The starting design was a 76-residue minibinder against a PadR N-terminal domain-containing transcription regulator from Micrococcaceae. All structures and effects on binding described here were computed, and none has been tested experimentally.

Target: MDIWQWREEFARAALRYAVLAALSFRDAHGYQLLTYLKEKGFGNIKGGTLYPVLARMEDEGLLRHSWDTSNTGPARKILMLTDEGRSQVEIAERAWKDISLSLKMLTSTAA

Starting binder: SEFDPAKLSDEEIRRLLEQIVASGDERDDLLAYDLIREFARRHPKEVRQNAAFRRIFDEGLSVEEALAALNAFLDG

Modelled complex:
């Protein structure tokens, strides 16, 4: 397994947190969110991976949406955090930092 | 606001998917996913019996394949 395969595994584990973090800054169309995550280091992520995760997060009450019908093309979904989704941003951030520290302690020679 | 995939008929879902395929605009892929998801919710037998629909949800969205599967159902 090379470094890119490991990055993919970690990126999948972090994807829900990444979505929460991205939407905590602003509401976004699905394509804007996908583009933004790619630019921030999730470059292997595809719509086929992201969109089911978004649907599940909405079913869980972390996200909600509105439909942007202001343009001549088809309606486009705008995603935003619910109150519960916002409360989860800080919790997810702490959990991620805690597991990262635990991994460092496992590999450190501090014994 | 008043747009809601759950309120669309199967023919309206087909027409929107046709529009998305014709444009080829990846900015519409999430709408296509939601339309296919709504179709699958209405027709659970078709999803269970059609590997193309299962693959779309498991492996990634192909709007063209989804439209082809939907056309086979509606025209059959």
């Amino acid at each position: 397994m090379d470094i890119w395969q490991w990055r993919e595994e970690f990126a999948r584990a972090a994807l829900r947190y990444a979505v929460l973090a991205a939407l905590s800054f602003r509401d976004a169309h699905g394509y804007q969110l996908l583009t933004y995550l790619k630019e921030k280091g999730f470059g292997n992520i595809k719509g086929g991976t992201l969109y089911p995760v978004l649907a599940r997060m909405e079913d869980e009450g972390l996200l909600r949406h509105s439909w942007d019908t202001s343009n001549t093309g088809p309606a486009r979904k705008i995603l935003m955090l619910t109150d519960e989704g916002r409360s989860q941003v800080e919790i997810a951030e702490r959990a991620w930092k805690d597991i990262s520290l635990s991994l460092k302690m496992l590999t450190s020679t501090a014994a | 606001s008043e747009f809601d995939p759950a309120k669309l008929s199967d023919e309206e879902i087909r027409r929107l998917l046709e529009q998305i395929v014709a444009s080829g605009d990846e900015r519409d892929d999430l709408l296509a996913y939601d339309l296919i998801r709504e179709f699958a919710r209405r027709h659970p037998k078709e999803v269970r019996q059609n590997a193309a629909f299962r693959r779309i949800f498991d492996e990634g969205l192909s709007v063209e394949e989804a439209l082809a599967a939907l056309n086979a159902f509606l025209d059959g």

The binder's second helix made most of the contacts. At one end, D25 and D28 formed salt bridges with target R76. Further along, L30 and Y33 lay against target Y51, while D34 paired with target K77 and R37 with target D59. Binder F3, P5, L31 and D34 gathered around target W67, on a strand. Every swap below is in the binder.

## Mutant 1

R27->K and L31->Q changed neighbors of target Y31 and R76, and of W67 and P74, respectively. Predicted affinity fell sharply, and no reliable pose emerged. A polar glutamine may suit those rings poorly, though the lysine could share the blame.

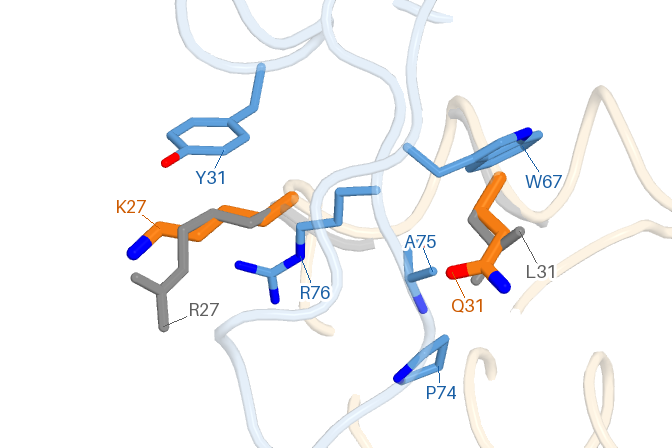
R27->K and L31->Q near target Y31, W67, P74 and R76, with old side chains gray, new ones orange and target residues blue. Only one of the repeated predictions is pictured each time, with dashes for its possible hydrogen bonds; the description keeps to bonds found in a majority of the models.

## Mutant 2

F3->L and P5->L altered the loop on target W67, where F3 also touched A75, and L61->F changed a residue without steady contact. Predicted binding was reduced. L3 kept W67, adding a backbone hydrogen bond, but lost A75. L5 and F61 only grazed the target, and binder D34 left W67, suggesting looser packing around that ring.

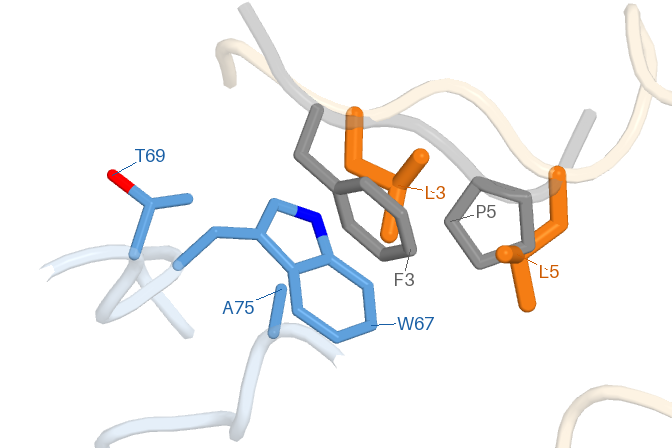
F3->L and P5->L beside target W67 and A75.

## Mutant 3

F3->W enlarged the ring on target W67 and A75, and D29->E lengthened an acid against target Y51. Predicted binding was essentially unchanged, so neither was kept. Both residues held their contacts, and W3 also reached target T69. There seemed to be room for a bigger aromatic, but no evident reward.

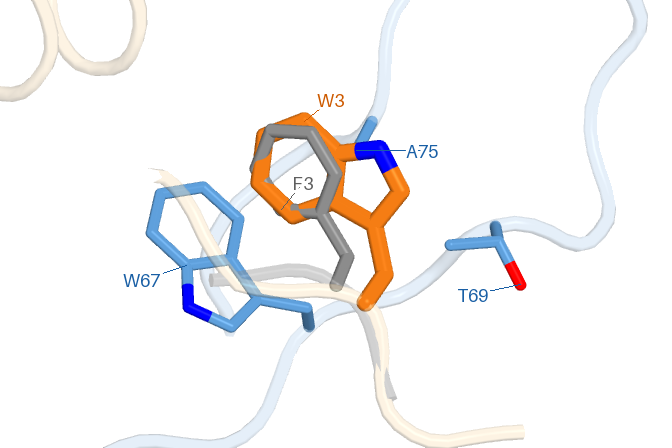
F3->W with target W67, T69 and A75.

## Mutant 4

R27->F removed a positive charge lying against target Y31 and the like-charged R76, while Y33->F removed a hydroxyl from the ring on target Y51 and P52. The pair came out behind in the prediction. F27 added target H29 and Q32, and F33 kept its partners, although binder R37 slipped off target A55. The contacts offered no clear explanation.

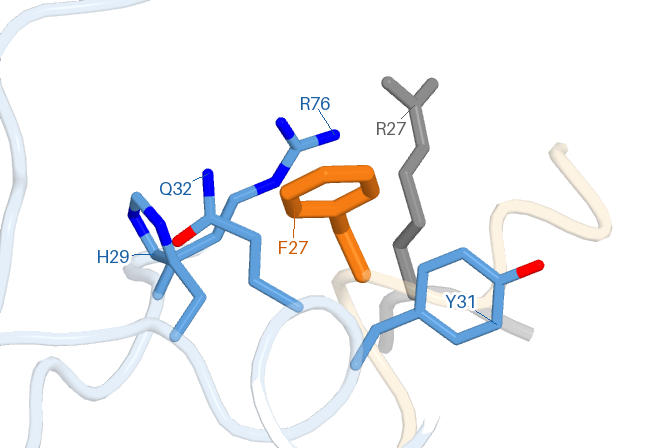
R27->F among target H29, Y31, Q32 and R76.

## Mutant 5

L30->Q replaced a leucine resting on target Y51 and K77, and P44->G changed a loop residue with no steady contact. Predicted affinity rose, making this the best design so far, and both swaps were carried forward. Q30 retained the packing and hydrogen-bonded to the backbone of target G30. Satisfying that backbone group plausibly helped, though the glycine's share was not separated.

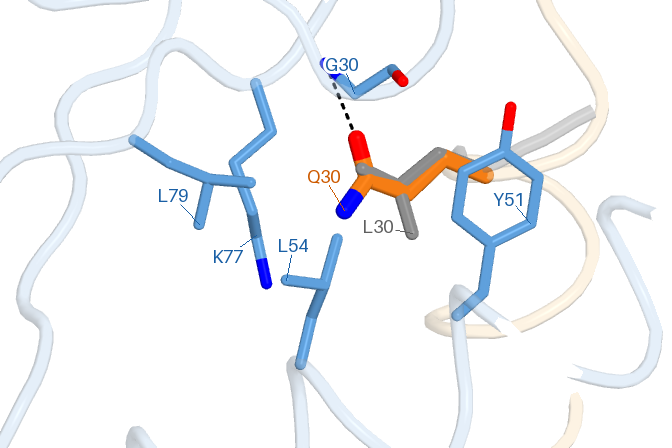
L30->Q near target G30, Y51 and K77.

## Mutant 6

F3->L, at target W67 and A75, was now paired with D29->R, at a position just brushing target Y51. The combination was predicted to be very harmful. L3 kept its partners and added target P74, but binder P5 and L31 lost W67, and Y33 moved from target P52 to G48. The smaller side chain may have unsettled the W67 cluster, and the arginine added charge without a salt bridge.

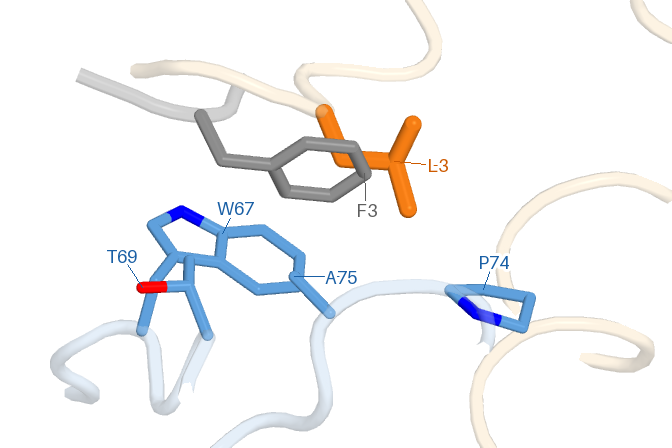
F3->L beside target W67, P74 and A75.

## Mutant 7

D28->E lengthened the acid touching target P74 and bridging to R76, and Y33->R replaced the ring on target Y51 and P52. Predicted affinity decreased steeply, with no dependable pose. Losing the ring's flat surface or misplacing the carboxylate could each have been responsible.

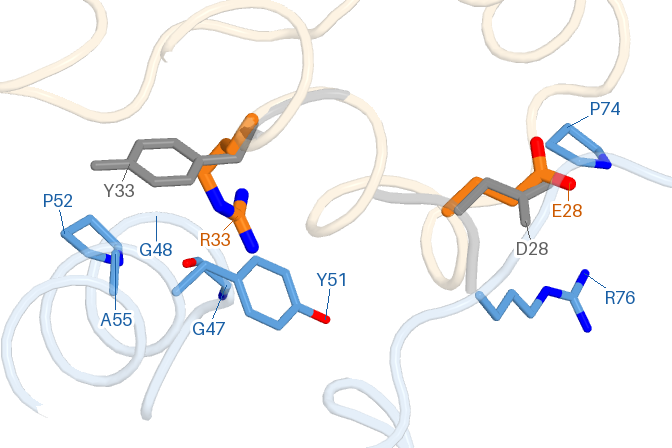
D28->E and Y33->R, laid onto the earlier design's pose, near target Y51, P52, P74 and R76.

## Mutant 8

D25->E extended another salt-bridge partner of target R76, and E26->R reversed a charge that skimmed target Y51. This mutant came out behind in the prediction. R26 settled against target Y31, but E25 hardly reached R76. Keeping the negative charge was apparently not enough to keep the bridge, perhaps because of the extra length or the new arginine next door.

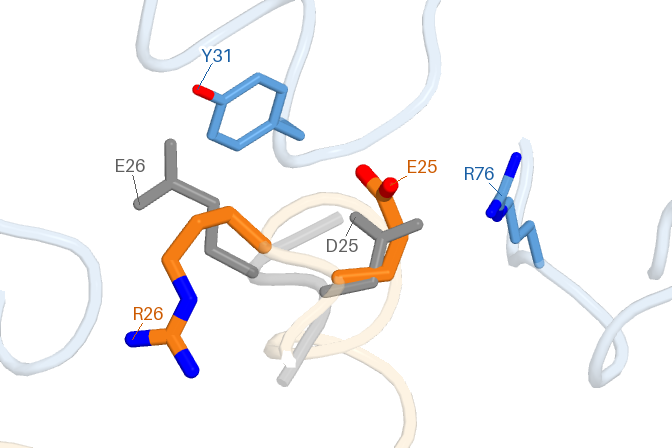
D25->E and E26->R by target Y31 and R76.

## Mutant 9

F3->G stripped the side chain from target W67 and A75, and Q30->M replaced the amide bonded to target G30. Predicted affinity fell. M30 packed against target Y51, L54 and L79 without the hydrogen bond, while binder P5 and L31 lost W67. The new hydrophobic contacts probably could not offset those losses.

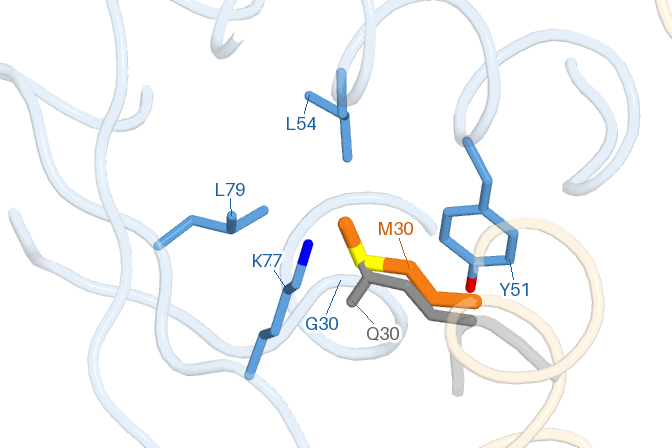
Q30->M among target G30, Y51, L54 and L79.

## Mutant 10

R27->V, D28->Y and R37->W removed charges from residues touching target Y31 and R76, P74 and R76, and A55 and D59, respectively. Predicted binding was greatly reduced. V27 and Y28 still lay against R76, but W37 had no steady partner. The bridges from binder positions 25, 28 and 37 all vanished, a likely cause.

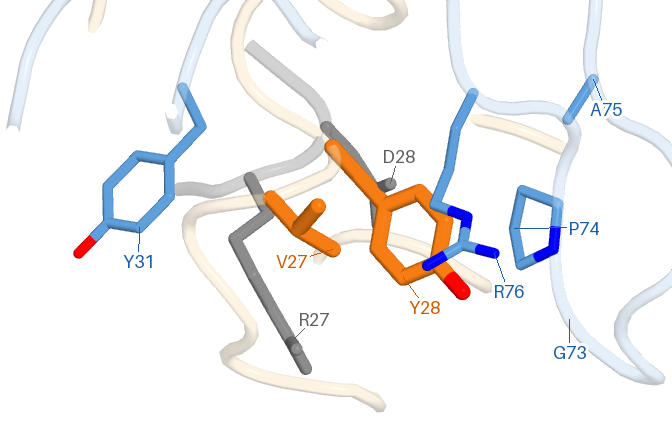
R27->V and D28->Y around target Y31, P74 and R76.

## Mutant 11

R27->Q neutralized the residue beside target Y31 and R76, and R37->D reversed the charge facing target A55 and D59. Together they were predicted to be harmful. Q27 gained a hydrogen bond to R76, whereas D37 lost steady contact. An acid facing D59 looks the likelier culprit.

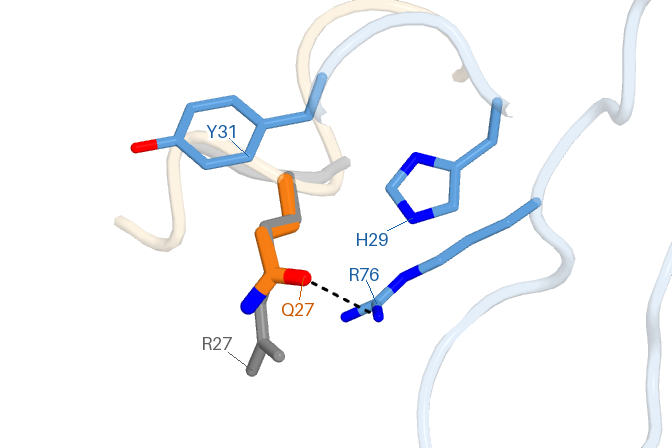
R27->Q next to target Y31 and R76.

## Mutant 12

F3->E and R37->E put acids in place of the ring on target W67 and A75 and the partner of target D59. Predicted affinity decreased. E3 touched only target P74, binder P5 and L31 came off W67, and E37 scarcely met target P52. Neither acid seemed able to do its predecessor's job.

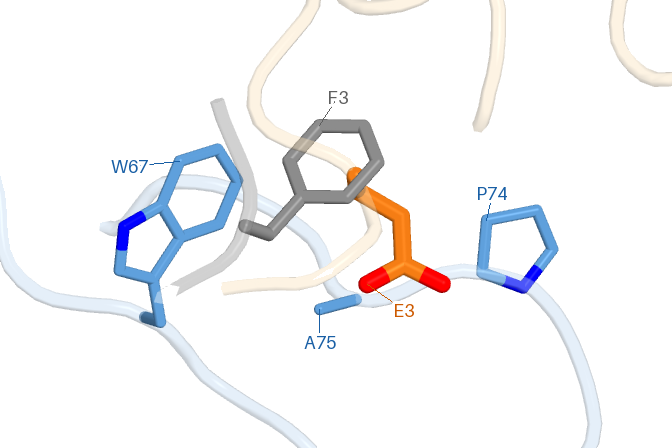
F3->E near target W67, P74 and A75, with the old binder laid onto the new pose.

## Mutant 13

A22->I and F39->H changed residues without steady target contact, and D29->Y changed one that grazed target Y51. The mutant came out far ahead in the prediction and became the best design so far, with all three swaps retained. None of the new side chains gained a firm contact. Instead, the binder's third helix engaged, with N50 on target P52 and F53 on target G47 and G48. This suggests an indirect effect on how the helices sat, which could not be assigned to one swap.

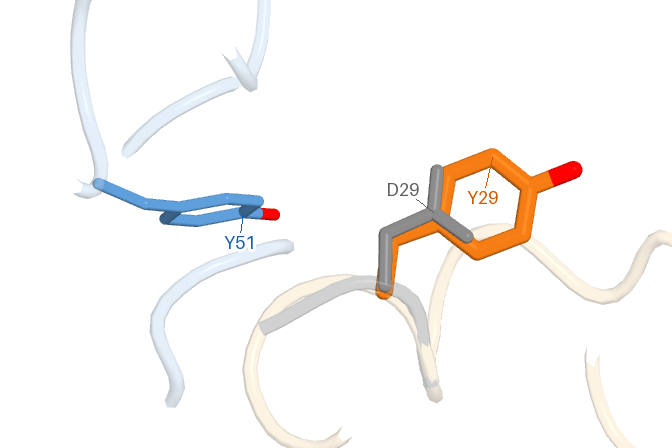
D29->Y beside target Y51.

## Mutant 14

Y33->L and R37->L replaced the ring on target Y51 and P52 and the arginine bridging to target D59. Predicted affinity dropped a long way. L33 kept both partners and binder R54 gained a hydrogen bond to the backbone of target G48, but L37 held nothing steadily. The missing bridge probably mattered, and leucine may also cover less surface than tyrosine.

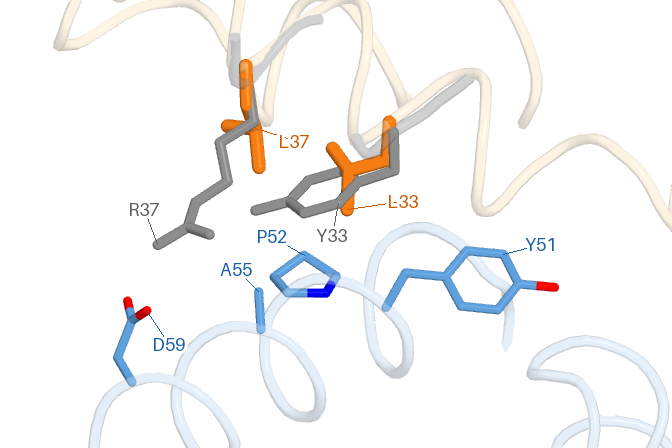
Y33->L and R37->L facing target Y51, P52 and D59.

## Mutant 15

F3->R, R27->F and Q30->D changed residues on target W67 and A75, Y31 and R76, and G30, Y51 and K77, respectively. Predicted binding was reduced. D30 hydrogen-bonded to the target backbone at G30 and Y31 and bridged to R76, which F27's backbone also bonded. However, binder D25 lost its bridge, and neither R3 nor L31 packed against W67. The new polar links may have come at the expense of established contacts.

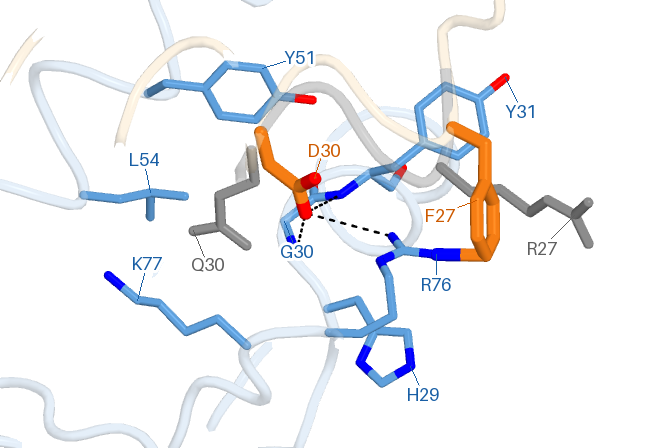
Q30->D and R27->F around target G30, Y31, Y51 and R76.

## Mutant 16

E2->D, V47->A and A69->V changed positions in the opening loop, third helix and fourth helix, none in steady contact with the target. They were predicted to be harmless but no improvement, and were not kept. The new residues also stayed off the target, which probably explains the indifference.

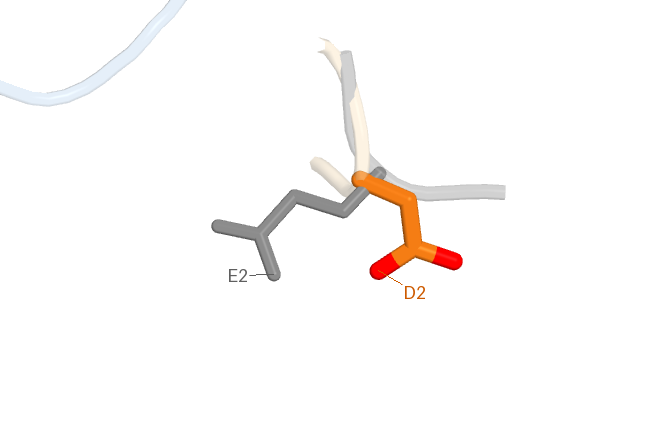
E2->D, with no target residue close enough to draw.

## Mutant 17

D34->E lengthened the acid touching target W67 and bridging to K77, and H39->F restored the original residue at a position without steady contact. Predicted affinity fell heavily. E34 kept its partners, but binder N50 lost target P52, and F53 lost G47 and G48. These were the contacts that had arrived with H39, hinting that it supported the third helix's placement, although E34 could also have shifted the binder.

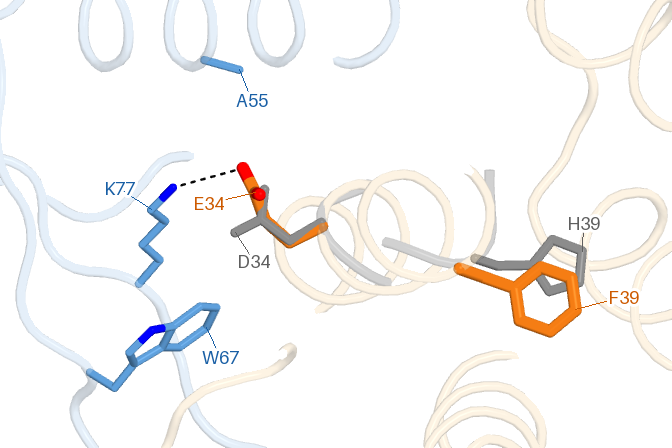
D34->E and H39->F, shown with target A55, W67 and K77.

## The resulting design

Mutant 13 was the best overall, far ahead of the start in the prediction and with a confidently modeled interface. It carried A22->I, D29->Y, L30->Q, F39->H and P44->G.

Final binder: SEFDPAKLSDEEIRRLLEQIVISGDERDYQLAYDLIREHARRHGKEVRQNAAFRRIFDEGLSVEEALAALNAFLDG

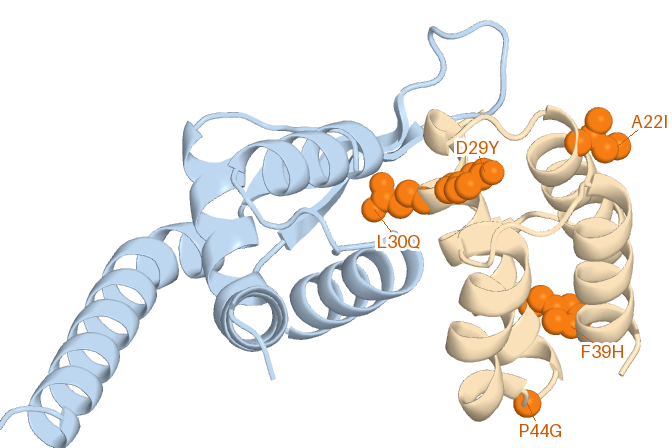
The final complex, with the target pale blue, the binder pale orange and side chains that differ from the start as orange spheres.

## What this target wants

Since swaps always came in groups, single-position preferences are inferences. The predictions favored matched charges along the binder: short acids at 25 and 28 for target R76, aspartate at 34 for K77, and arginine at 37 for D59. Arginine at 27 was worth keeping despite the nearby R76, as every mutant replacing it fell behind.

Around target W67, they favored an aromatic at binder position 3, supported by P5 and L31. Target Y51 and P52 suited tyrosine at 33, and glutamine at 30 combined packing with a hydrogen bond to the target backbone. The best model also laid binder N50, F53, R54 and D58 along the target's K46 to P52 stretch, with I22, Y29 and H39 possibly helping indirectly.

The predictions argued against lengthening the bridging aspartates, removing the positive charge at 37, or putting small or charged residues at 3. Extra contacts were a poor bargain when they displaced the salt bridges or the packing on target W67.